Interface replacements in an antibody Fv designed against an S23 ribosomal protein

The target is an S23 ribosomal protein from Prevotellaceae, or possibly one domain of it. The site comprises helical surfaces and an adjoining loop, with both hydrophobic and charged side chains.

Target sequence: MNSKDYTFCFESIIAWQKAHAFVLLVYQITKLFPDEERFGLTSQFRRAAVSIEANIAEGYKKVGRQDKLRFMNIAQGSLEECRDYIILSRDLNYINRDQFHLLYDSITEASKLLNAYCNGIINNRALEQKI

The binder is an antibody Fv with a heavy chain (HC) and a light chain (LC), and it starts as: VH: EVQLVQSGAEVKKPGESLKISCKGSGYTSDYWTTGWVRQMPGKGLEWMGIIYVHDNDIRYSPSFQGQVTISADKSITTAYLQWSSLKASDTAMYYCARRPLITEPKESLLWGQGTLVTVSS VL: DIVMTQTPLSSPVTLGQPASISCRSSQSLVDEFGYTYLSWLQQRPGQPPRLLIYEGSNRKSGVPDRFSGSGAGTDFTLKISRVEAEDVGVYYCMQEFQHPHTFGGGTKVEIK

This is the structural model for those sequences.
Amino acid sequence: MNSKDYTFCFESIIAWQKAHAFVLLVYQITKLFPDEERFGLTSQFRRAAVSIEANIAEGYKKVGRQDKLRFMNIAQGSLEECRDYIILSRDLNYINRDQFHLLYDSITEASKLLNAYCNGIINNRALEQKI
Amino acid sequence: EVQLVQSGAEVKKPGESLKISCKGSGYTSDYWTTGWVRQMPGKGLEWMGIIYVHDNDIRYSPSFQGQVTISADKSITTAYLQWSSLKASDTAMYYCARRPLITEPKESLLWGQGTLVTVSS
Amino acid sequence: DIVMTQTPLSSPVTLGQPASISCRSSQSLVDEFGYTYLSWLQQRPGQPPRLLIYEGSNRKSGVPDRFSGSGAGTDFTLKISRVEAEDVGVYYCMQEFQHPHTFGGGTKVEIK
């Protein structure tokens, strides 16, 4: 059985791929957070992270440029919310130096690719699947 | 208990190839690094390079760029250091140093027992 | 490359007396987020290195409290409050602030 080709859906969007990698990392690291945060920071951080990739996927199927950008802007907002949670997690001592840099590097990559994807939509170019 | 085990001592002739290994156990994640460190007889520690396994990012010290190859097989949690053509000056102790990146909150830097490589001149 | 200068090269010490080891880096080892990238390693005779102190001052679990690290930026100190026979060996500072990672030249601690 062959693996699916990225050409079938939103999985071919590099910004989505980087956001998805970030989401998986958030789940792995937040699994180590104190149980008292289960319905607090753990839940809030995961929800914000998932929102990034979900809004990229939803915008993929929108017809108009302005509709696509509206969902990308929501994804950008959720991404910055996650930056806040990374800083908060550090200041609460829930993550160590290595975990901080894993999260920071991953979200920075996702941010760069999301911004590039938005610029592609703004400039009315054919959507590029690689940046 | 997490433990690093390096492959056994090697005695080689100049010009031969060699691949030594550093295997960890007890990891359940691809988020780990392994650095390689040379210690020549009677000398200090020299950083050779590092692999970040989760994204396959490999960085070499300029002194070792092109001289060795660092690689890993994440399915068996093993990192490798490899020479295509050994020199007598490669005679040294070689250590691996590993960071498991997604573990308990406390930082850890684990060291292998060392692999003695002797290259007869 | 970040140069790590370690002094003294040799520290013979009377059993039960303190030892102090200095490490200077050629540039700050503190990143924009306030993390320090300085570790202290111990290498006993015939053994691999082991981590003693991470992030300049944090003692690794299982390391005796007679070991302490201090300093900031470019100047770091490892102290052993009362040297014991098992403390004989070579001590290294190591920076992981940037590639390539670099080590100090080592300080040999021995009982006289």
């Amino acid at each position: 059985m062959n693996s699916k080709d990225y050409t079938f859906c939103f999985e071919s969007i590099i910004a989505w791929q980087k956001a998805h990698a970030f989401v998986l990392l958030v789940y792995q690291i937040t699994k180590l957070f104190p149980d008292e945060e289960r319905f607090g920071l753990t839940s809030q951080f995961r929800r914000a992270a998932v929102s990034i990739e979900a809004n990229i996927a939803e915008g993929y199927k929108k017809v108009g440029r302005q509709d696509k950008l509206r969902f990308m802007n929501i994804a950008q907002g959720s991404l910055e919310e996650c930056r806040d949670y990374i800083i908060l997690s550090r200041d609460l001592n829930y993550i160590n130096r290595d975990q901080f840099h894993l999260l920071y590097d991953s979200i920075t990559e996702a941010s760069k690719l999301l911004n590039a994807y938005c610029n592609g939509i703004i400039n009315n170019r054919a959507l590029e699947q690689k940046i | 208990e997490v433990q690093l085990v390096q492959s056994g001592a090697e005695v080689k002739k100049p010009g031969e190839s060699l691949k030594i290994s550093c295997k960890g156990s007890g990891y359940t994640s691809d988020y780990w690094t392994t650095g390689w460190v040379r210690q020549m007889p009677g000398k200090g520690l020299e950083w050779m390079g590092i692999i970040y396994v989760h994204d396959n990012d490999i960085r070499y010290s300029p002194s070792f760029q092109g001289q060795v190859t660092i690689s890993a097989d994440k399915s068996i949690t093993t990192a490798y250091l490899q020479w295509s053509s050994l020199k007598a000056s490669d005679t040294a102790m070689y250590y691996c140093a590993r960071r498991p990146l997604i573990t308990e909150p406390k930082e850890s830097l684990l060291w292998g027992q060392g692999t003695l490589v002797t290259v007869s001149s | 490359d970040i140069v790590m200068t370690q002094t003294p090269l040799s520290s013979p010490v009377t059993l039960g007396q303190p030892a102090s080891i200095s490490c200077r880096s050629s540039q700050s080892l503190v990143d924009e987020f306030g993390y320090t990238y300085l570790s202290w390693l111990q290498q006993r005779p015939g053994q691999p290195p082991r981590l003693l102190i991470y992030e300049g001052s944090n003692r690794k679990s299982g390391v005796p409290d007679r070991f302490s690290g201090s300093g900031a930026g470019t100047d770091f100190t490892l102290k052993i409050s009362r040297v014991e026979a098992e403390d004989v060996g070579v001590y290294y500072c190591m920076q992981e602030f940037q590639h390539p990672h670099t080590f100090g030249g080592g300080t040999k601690v021995e009982i006289k």

All structures and effects on binding are computed rather than measured. Numbering runs sequentially along each chain, not by an antibody scheme, and residues without an HC or LC prefix belong to the target. Each design is compared with the parent sequence, the best one up to that point.

The first replacement, LC Tyr37→Gln, removes a CDR-L1 ring that lies against Arg97 and hydrogen-bonds to His101. It would seem to leave predicted affinity about where it was, and the parent sequence stands. Glutamine keeps only the Arg97 contact, while LC Asp31 and LC Phe33 also settle against that arginine. The hydrogen bond therefore looks dispensable.

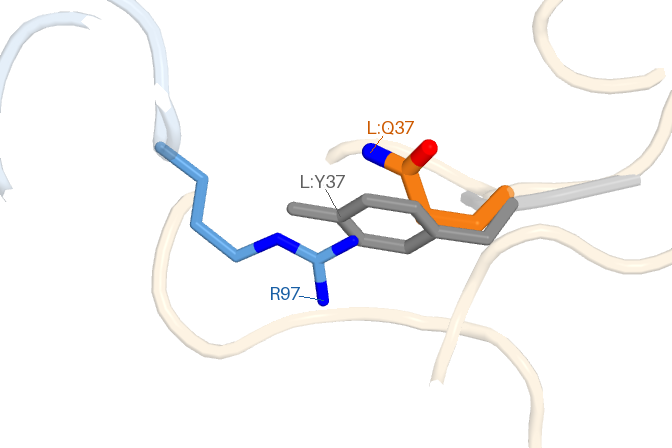
LC Tyr37→Gln beside Arg97, with the old binder laid onto the new pose, the old side chain gray, the new one orange and the target blue. Throughout, dashed lines are the polar contacts of just the one model drawn; the text goes by what most predictions agree on, which may be fewer bonds.

HC Tyr31→Glu alters a CDR-H1 residue that rests on Leu25, Gln28 and Leu102. In its presence, modelled binding appears greatly diminished. No reliable pose emerges, plausibly because a carboxylate is a poor partner for two leucines.

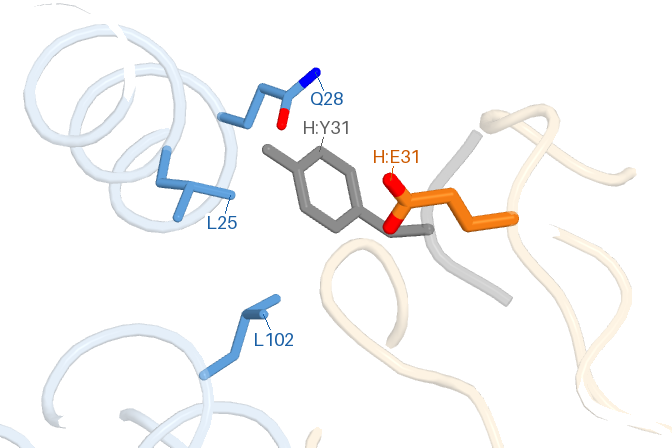
HC Tyr31→Glu with Leu25, Gln28 and Leu102.

HC Glu107→Asn neutralizes a CDR-H3 residue that touches Asn96 and forms a salt bridge with Arg97, but also lies near Asp98. Where it is made, predicted affinity climbs, and the design becomes the parent sequence. Asparagine only grazes Asp98, and HC Pro105 now meets Tyr94 and Ile95. Relief of repulsion between the acids, together with this packing, may outweigh the lost salt bridge.

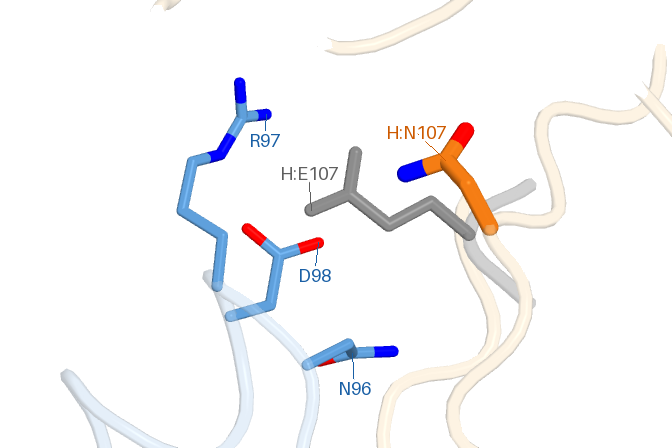
HC Glu107→Asn with Asn96, Arg97 and Asp98.

A combined change is made to the binder: HC Pro105→Glu + HC Lys106→Arg + LC Thr36→Asn. The proline contacts Tyr94 and Ile95 and bonds through its backbone to Asn96, the lysine brushes Asn96, and the threonine backbone bonds to Arg97. The computed outcome is an improvement, and all three are carried forward. Both backbone bonds persist, although the proline's packing goes. HC Arg106 lies against Asn96 and hydrogen-bonds to the backbone of Asn93 and Ile95, while HC Ser29 gains a bond to Gln28. A guanidinium group suits exposed loop carbonyls, but its contribution is not isolated here.

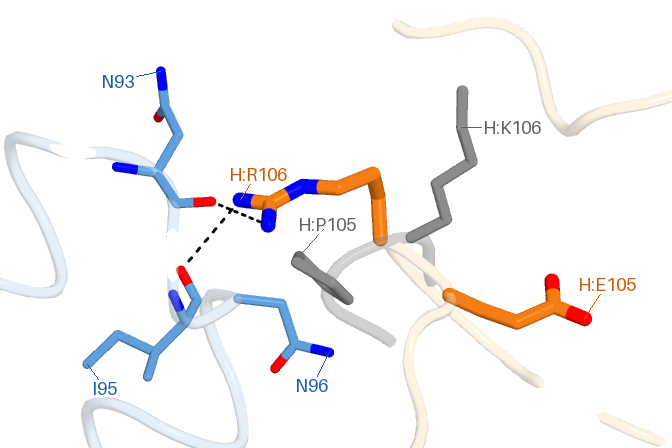
HC Pro105→Glu + HC Lys106→Arg with Asn93, Ile95 and Asn96, the old binder laid onto the new pose.

HC Thr103→Arg + HC Arg106→Glu + LC His99→Tyr changes a threonine whose backbone bonds to Gln99, the arginine holding the target loop, and a CDR-L3 residue without persistent contacts. Following these replacements, the Fv is predicted to bind much more weakly. The Gln99 bond survives and LC Tyr99 stays unengaged, but the glutamate merely skims Asn96. HC Ser29 also loses Gln28, and HC His54 loses Leu102. Glutamate's inability to donate hydrogen bonds to the loop is one likely contributor.

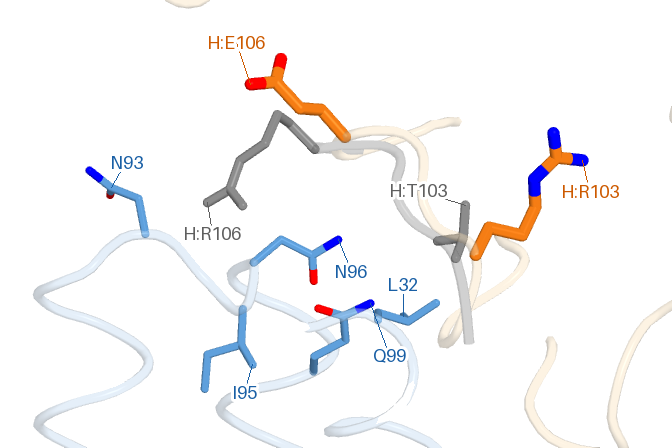
HC Thr103→Arg + HC Arg106→Glu with Leu32, Asn93, Ile95, Asn96 and Gln99.

HC Arg106→Ile + LC Phe33→Val + LC Tyr37→Arg replaces the same arginine, a ring contacting Phe100, His101 and Tyr104, and the tyrosine beside Arg97 and His101. It would seem that this leaves predicted affinity far lower. The pose shifts: isoleucine scarcely reaches Asn96 and Gln99, valine moves onto Arg90 and Arg97, and LC Arg37 pairs with Asp98 while pressing against the like-charged Arg97. Lost loop bonds, lost aromatic packing and repulsion could all contribute.

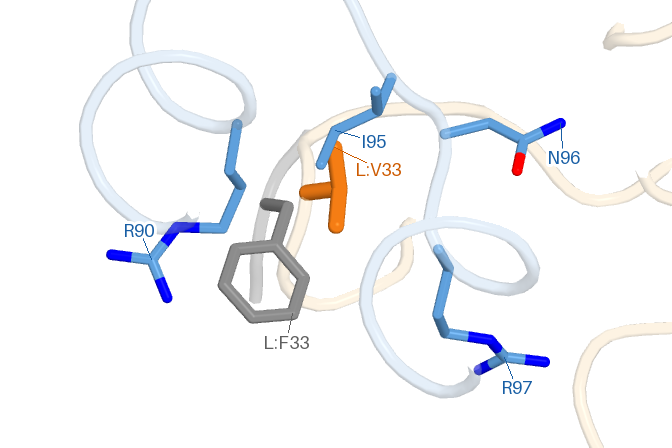
LC Phe33→Val with Arg90, Ile95, Asn96 and Arg97, the old binder laid onto the new pose.

HC Tyr31→Val + HC Arg106→Ile + LC Tyr35→Asp involves the ring on Leu25 and Leu102, the loop-binding arginine, and a CDR-L1 ring lying against Arg90, Arg97 and Phe100. With these present, computed binding appears sharply diminished. The Fv cannot be placed with confidence, perhaps because three separate patches lose large side chains at once.

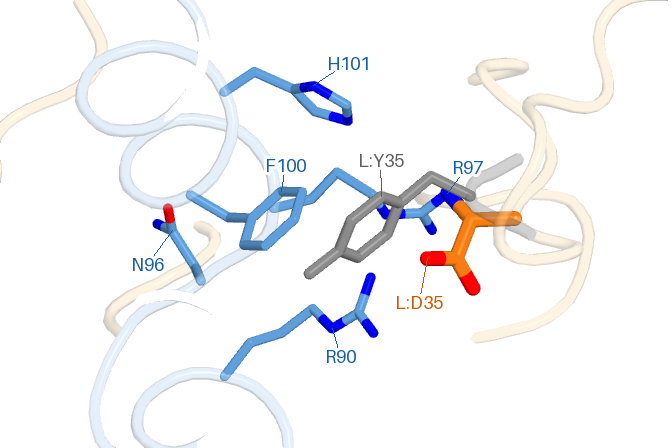
LC Tyr35→Asp with Arg90, Asn96, Arg97, Phe100 and His101.

HC Leu101→Phe + HC Arg106→Tyr + LC Tyr35→Phe revisits the latter two positions and adds a CDR-H3 leucine that touches Asp98 and Leu102 and bonds through its backbone to Gln99. Where these are made, predicted affinity falls steeply. No dependable complex is obtained. The new HC rings may fit poorly, but their effects cannot be separated from removal of the LC hydroxyl.

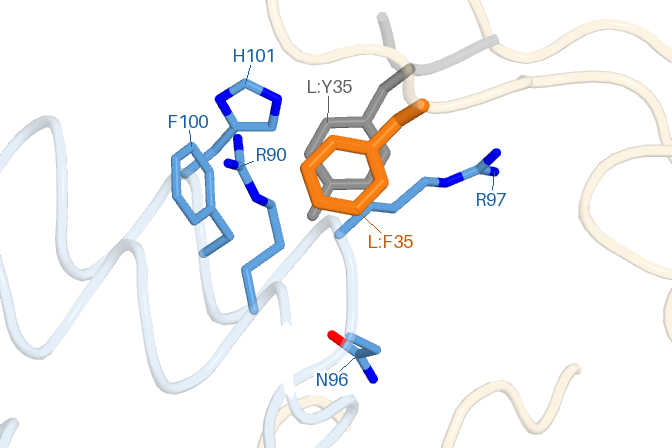
LC Tyr35→Phe with Arg90, Asn96, Arg97, Phe100 and His101.

A single change is made to that leucine over Asp98 and Leu102: HC Leu101→Thr. The outcome for modelled binding is a large decline. The pose becomes uncertain, suggesting that a shorter, polar, β-branched side chain cannot fill the leucine's place.

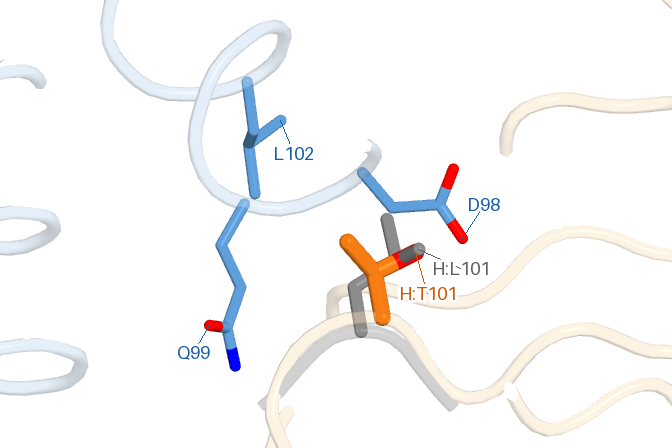
HC Leu101→Thr with Asp98, Gln99 and Leu102.

HC His54→Phe + LC Asp31→Lys + LC Phe33→Tyr alters the CDR-H2 contact with Leu102, a hydrogen-bond partner of His101, and the ring on Phe100, His101 and Tyr104. Following these replacements, the Fv is expected to bind far more weakly. Its contacts cannot be assigned reliably. Charge reversal beside His101 is a plausible cause, although either new ring could also interfere.

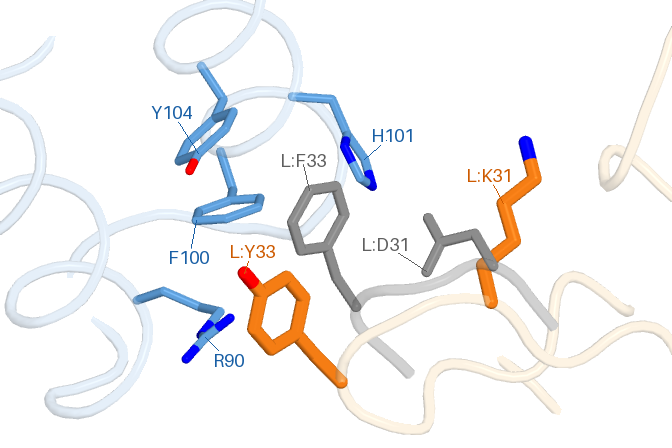
LC Asp31→Lys + LC Phe33→Tyr with Arg90, Phe100, His101 and Tyr104.

HC Trp32→Tyr concerns a CDR-H1 residue with no consistent target contact. It would seem to leave predicted affinity lower. Tyrosine is likewise unengaged, yet HC Ser29 parts from Gln28 and HC His54 from Leu102. The tryptophan may act indirectly, supporting the loops that carry these residues.

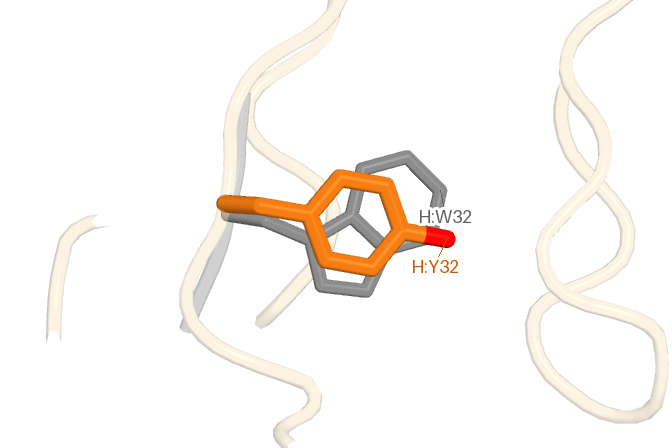
HC Trp32→Tyr, with no target residue near enough to be drawn.

HC Tyr31→Pro returns to the ring covering Leu25, Gln28 and Leu102. In its presence, computed binding appears severely diminished, and no credible pose is found. Proline may distort the loop, but the similar result with glutamate points to loss of the ring's packing as a shared cause.

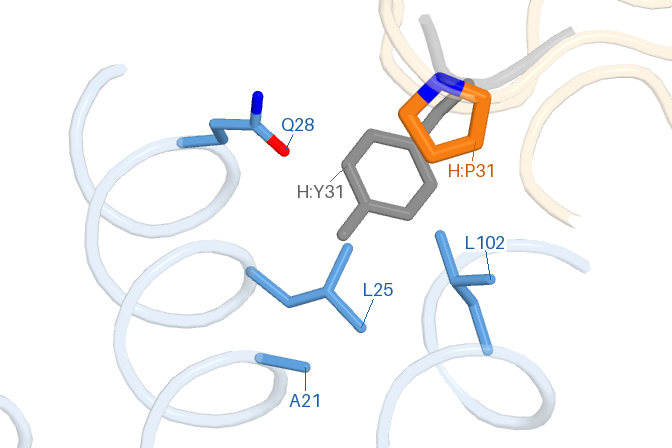
HC Tyr31→Pro with Ala21, Leu25, Gln28 and Leu102.

HC Ile102→Ser shortens a CDR-H3 side chain seated on the helix at Gln28 and Ile29. Where it is made, predicted affinity drops sharply. The model settles on no clear arrangement, probably because serine is too small and polar to cover this surface.

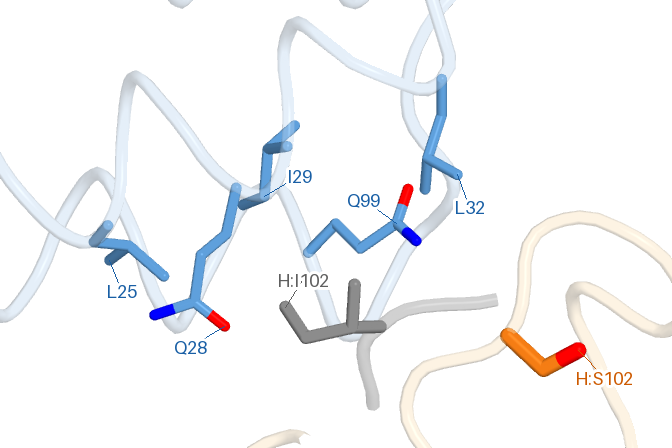
HC Ile102→Ser with Leu25, Gln28, Ile29, Leu32 and Gln99, the variant laid onto the earlier pose.

A change is made to the adjacent residue, whose backbone bonds to Gln99: HC Thr103→Leu. The computed outcome is a large decline. That bond remains, HC Ile102 gains contact with Leu32, and HC Arg106 exchanges its bond to Ile95 for one from its own backbone to Asn96. These modest differences do not explain so large an effect.

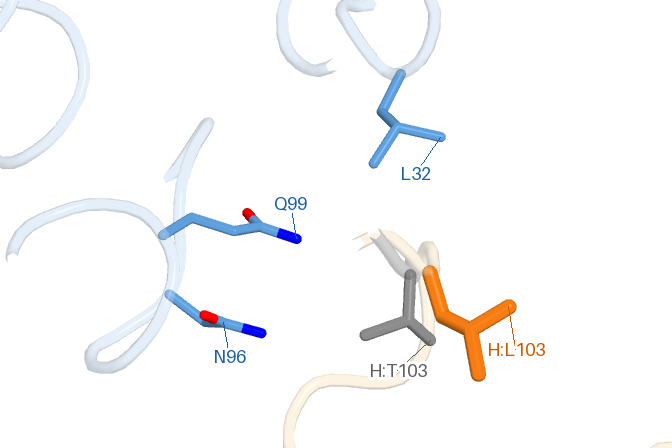
HC Thr103→Leu with Leu32, Asn96 and Gln99.

LC Tyr35→Ile puts an aliphatic group in place of the ring against Arg90, Arg97 and Phe100. Following it, the Fv is predicted to bind much more weakly, without a well-defined pose. Hydrophobicity alone seems insufficient where a flat ring can lie against arginine and phenylalanine side chains.

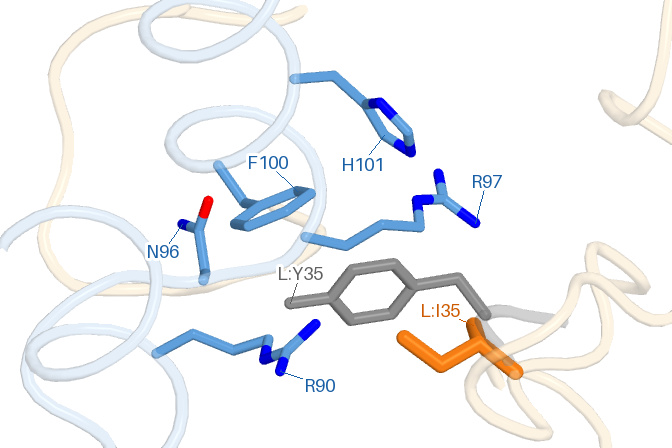
LC Tyr35→Ile with Arg90, Asn96, Arg97, Phe100 and His101, the variant laid onto the earlier pose.

LC Tyr35→Asp, now on its own, exchanges the same ring on Arg90, Arg97 and Phe100 for an acid. It would seem that this leaves modelled affinity far lower. Aspartate finds no lasting partner and the pose shifts, taking HC Ser29 and HC Tyr31 off Gln28 and bringing HC Asp55 near the target's Asp105. A charge complementary to the arginines apparently cannot substitute for aromatic packing.

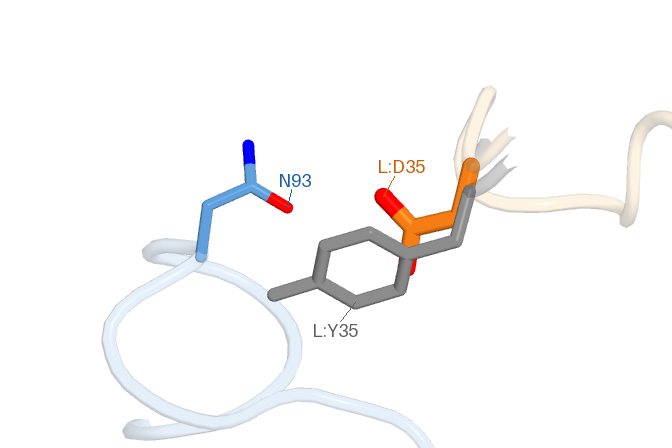
LC Tyr35→Asp with Asn93, the old binder laid onto the new pose.

LC Tyr37→Phe removes the hydroxyl from the residue that lies on Arg97 and hydrogen-bonds to His101. In its presence, predicted binding appears enhanced, and the replacement is kept. Phenylalanine rests against both residues, and LC Tyr35 also reaches His101. Given the neutral result with glutamine, the gain probably comes from closer aromatic packing around the histidine.

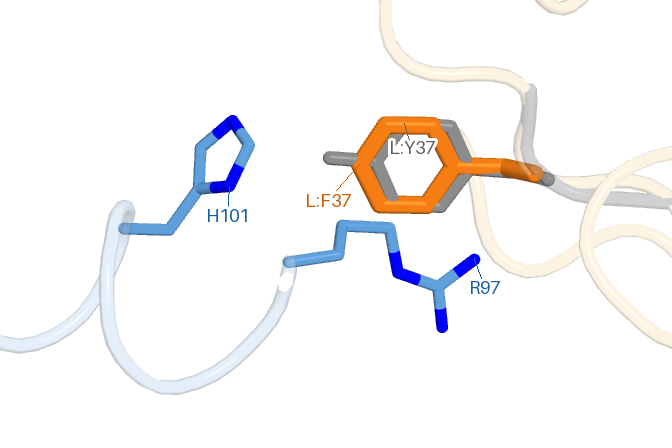
LC Tyr37→Phe with Arg97 and His101.

The best design overall thus carries HC Pro105→Glu + HC Lys106→Arg + HC Glu107→Asn + LC Thr36→Asn + LC Tyr37→Phe. It ranks far above the start, and its interface is predicted with confidence. Its sequence is: VH: EVQLVQSGAEVKKPGESLKISCKGSGYTSDYWTTGWVRQMPGKGLEWMGIIYVHDNDIRYSPSFQGQVTISADKSITTAYLQWSSLKASDTAMYYCARRPLITEERNSLLWGQGTLVTVSS VL: DIVMTQTPLSSPVTLGQPASISCRSSQSLVDEFGYNFLSWLQQRPGQPPRLLIYEGSNRKSGVPDRFSGSGAGTDFTLKISRVEAEDVGVYYCMQEFQHPHTFGGGTKVEIK

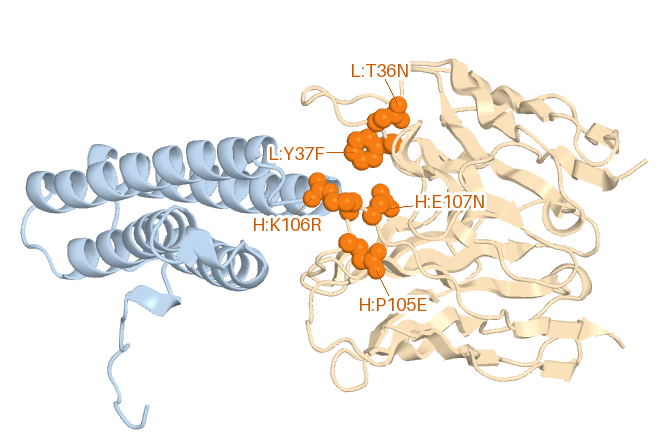
The whole final complex, with the target pale blue, the binder pale orange and side chains that differ from the start as orange spheres.

Against this target, the predictions favor substantial nonpolar side chains on the helices: the ring of HC Tyr31 on Leu25 and Leu102, HC Leu101 on Asp98 and Leu102, and HC Ile102 on Gln28, Ile29 and Leu32. Around Arg90, Arg97, Phe100 and His101 they favor aromatics, with tyrosine at LC 35 and phenylalanine at LC 37. Near the target loop they prefer neutral asparagine to glutamate at HC 107. They also support HC Arg106 as a donor to the loop backbone, LC Phe33 on Phe100 and Tyr104, and LC Asp31 beside His101, although these positions are varied only in combination.

The predictions disfavor small or polar replacements at the hydrophobic contacts, and loss of the ring at HC 31 or LC 35, even for an apparently complementary charge. They also favor retaining HC Trp32 and HC Thr103, whose side chains seem to matter more than their direct contacts suggest.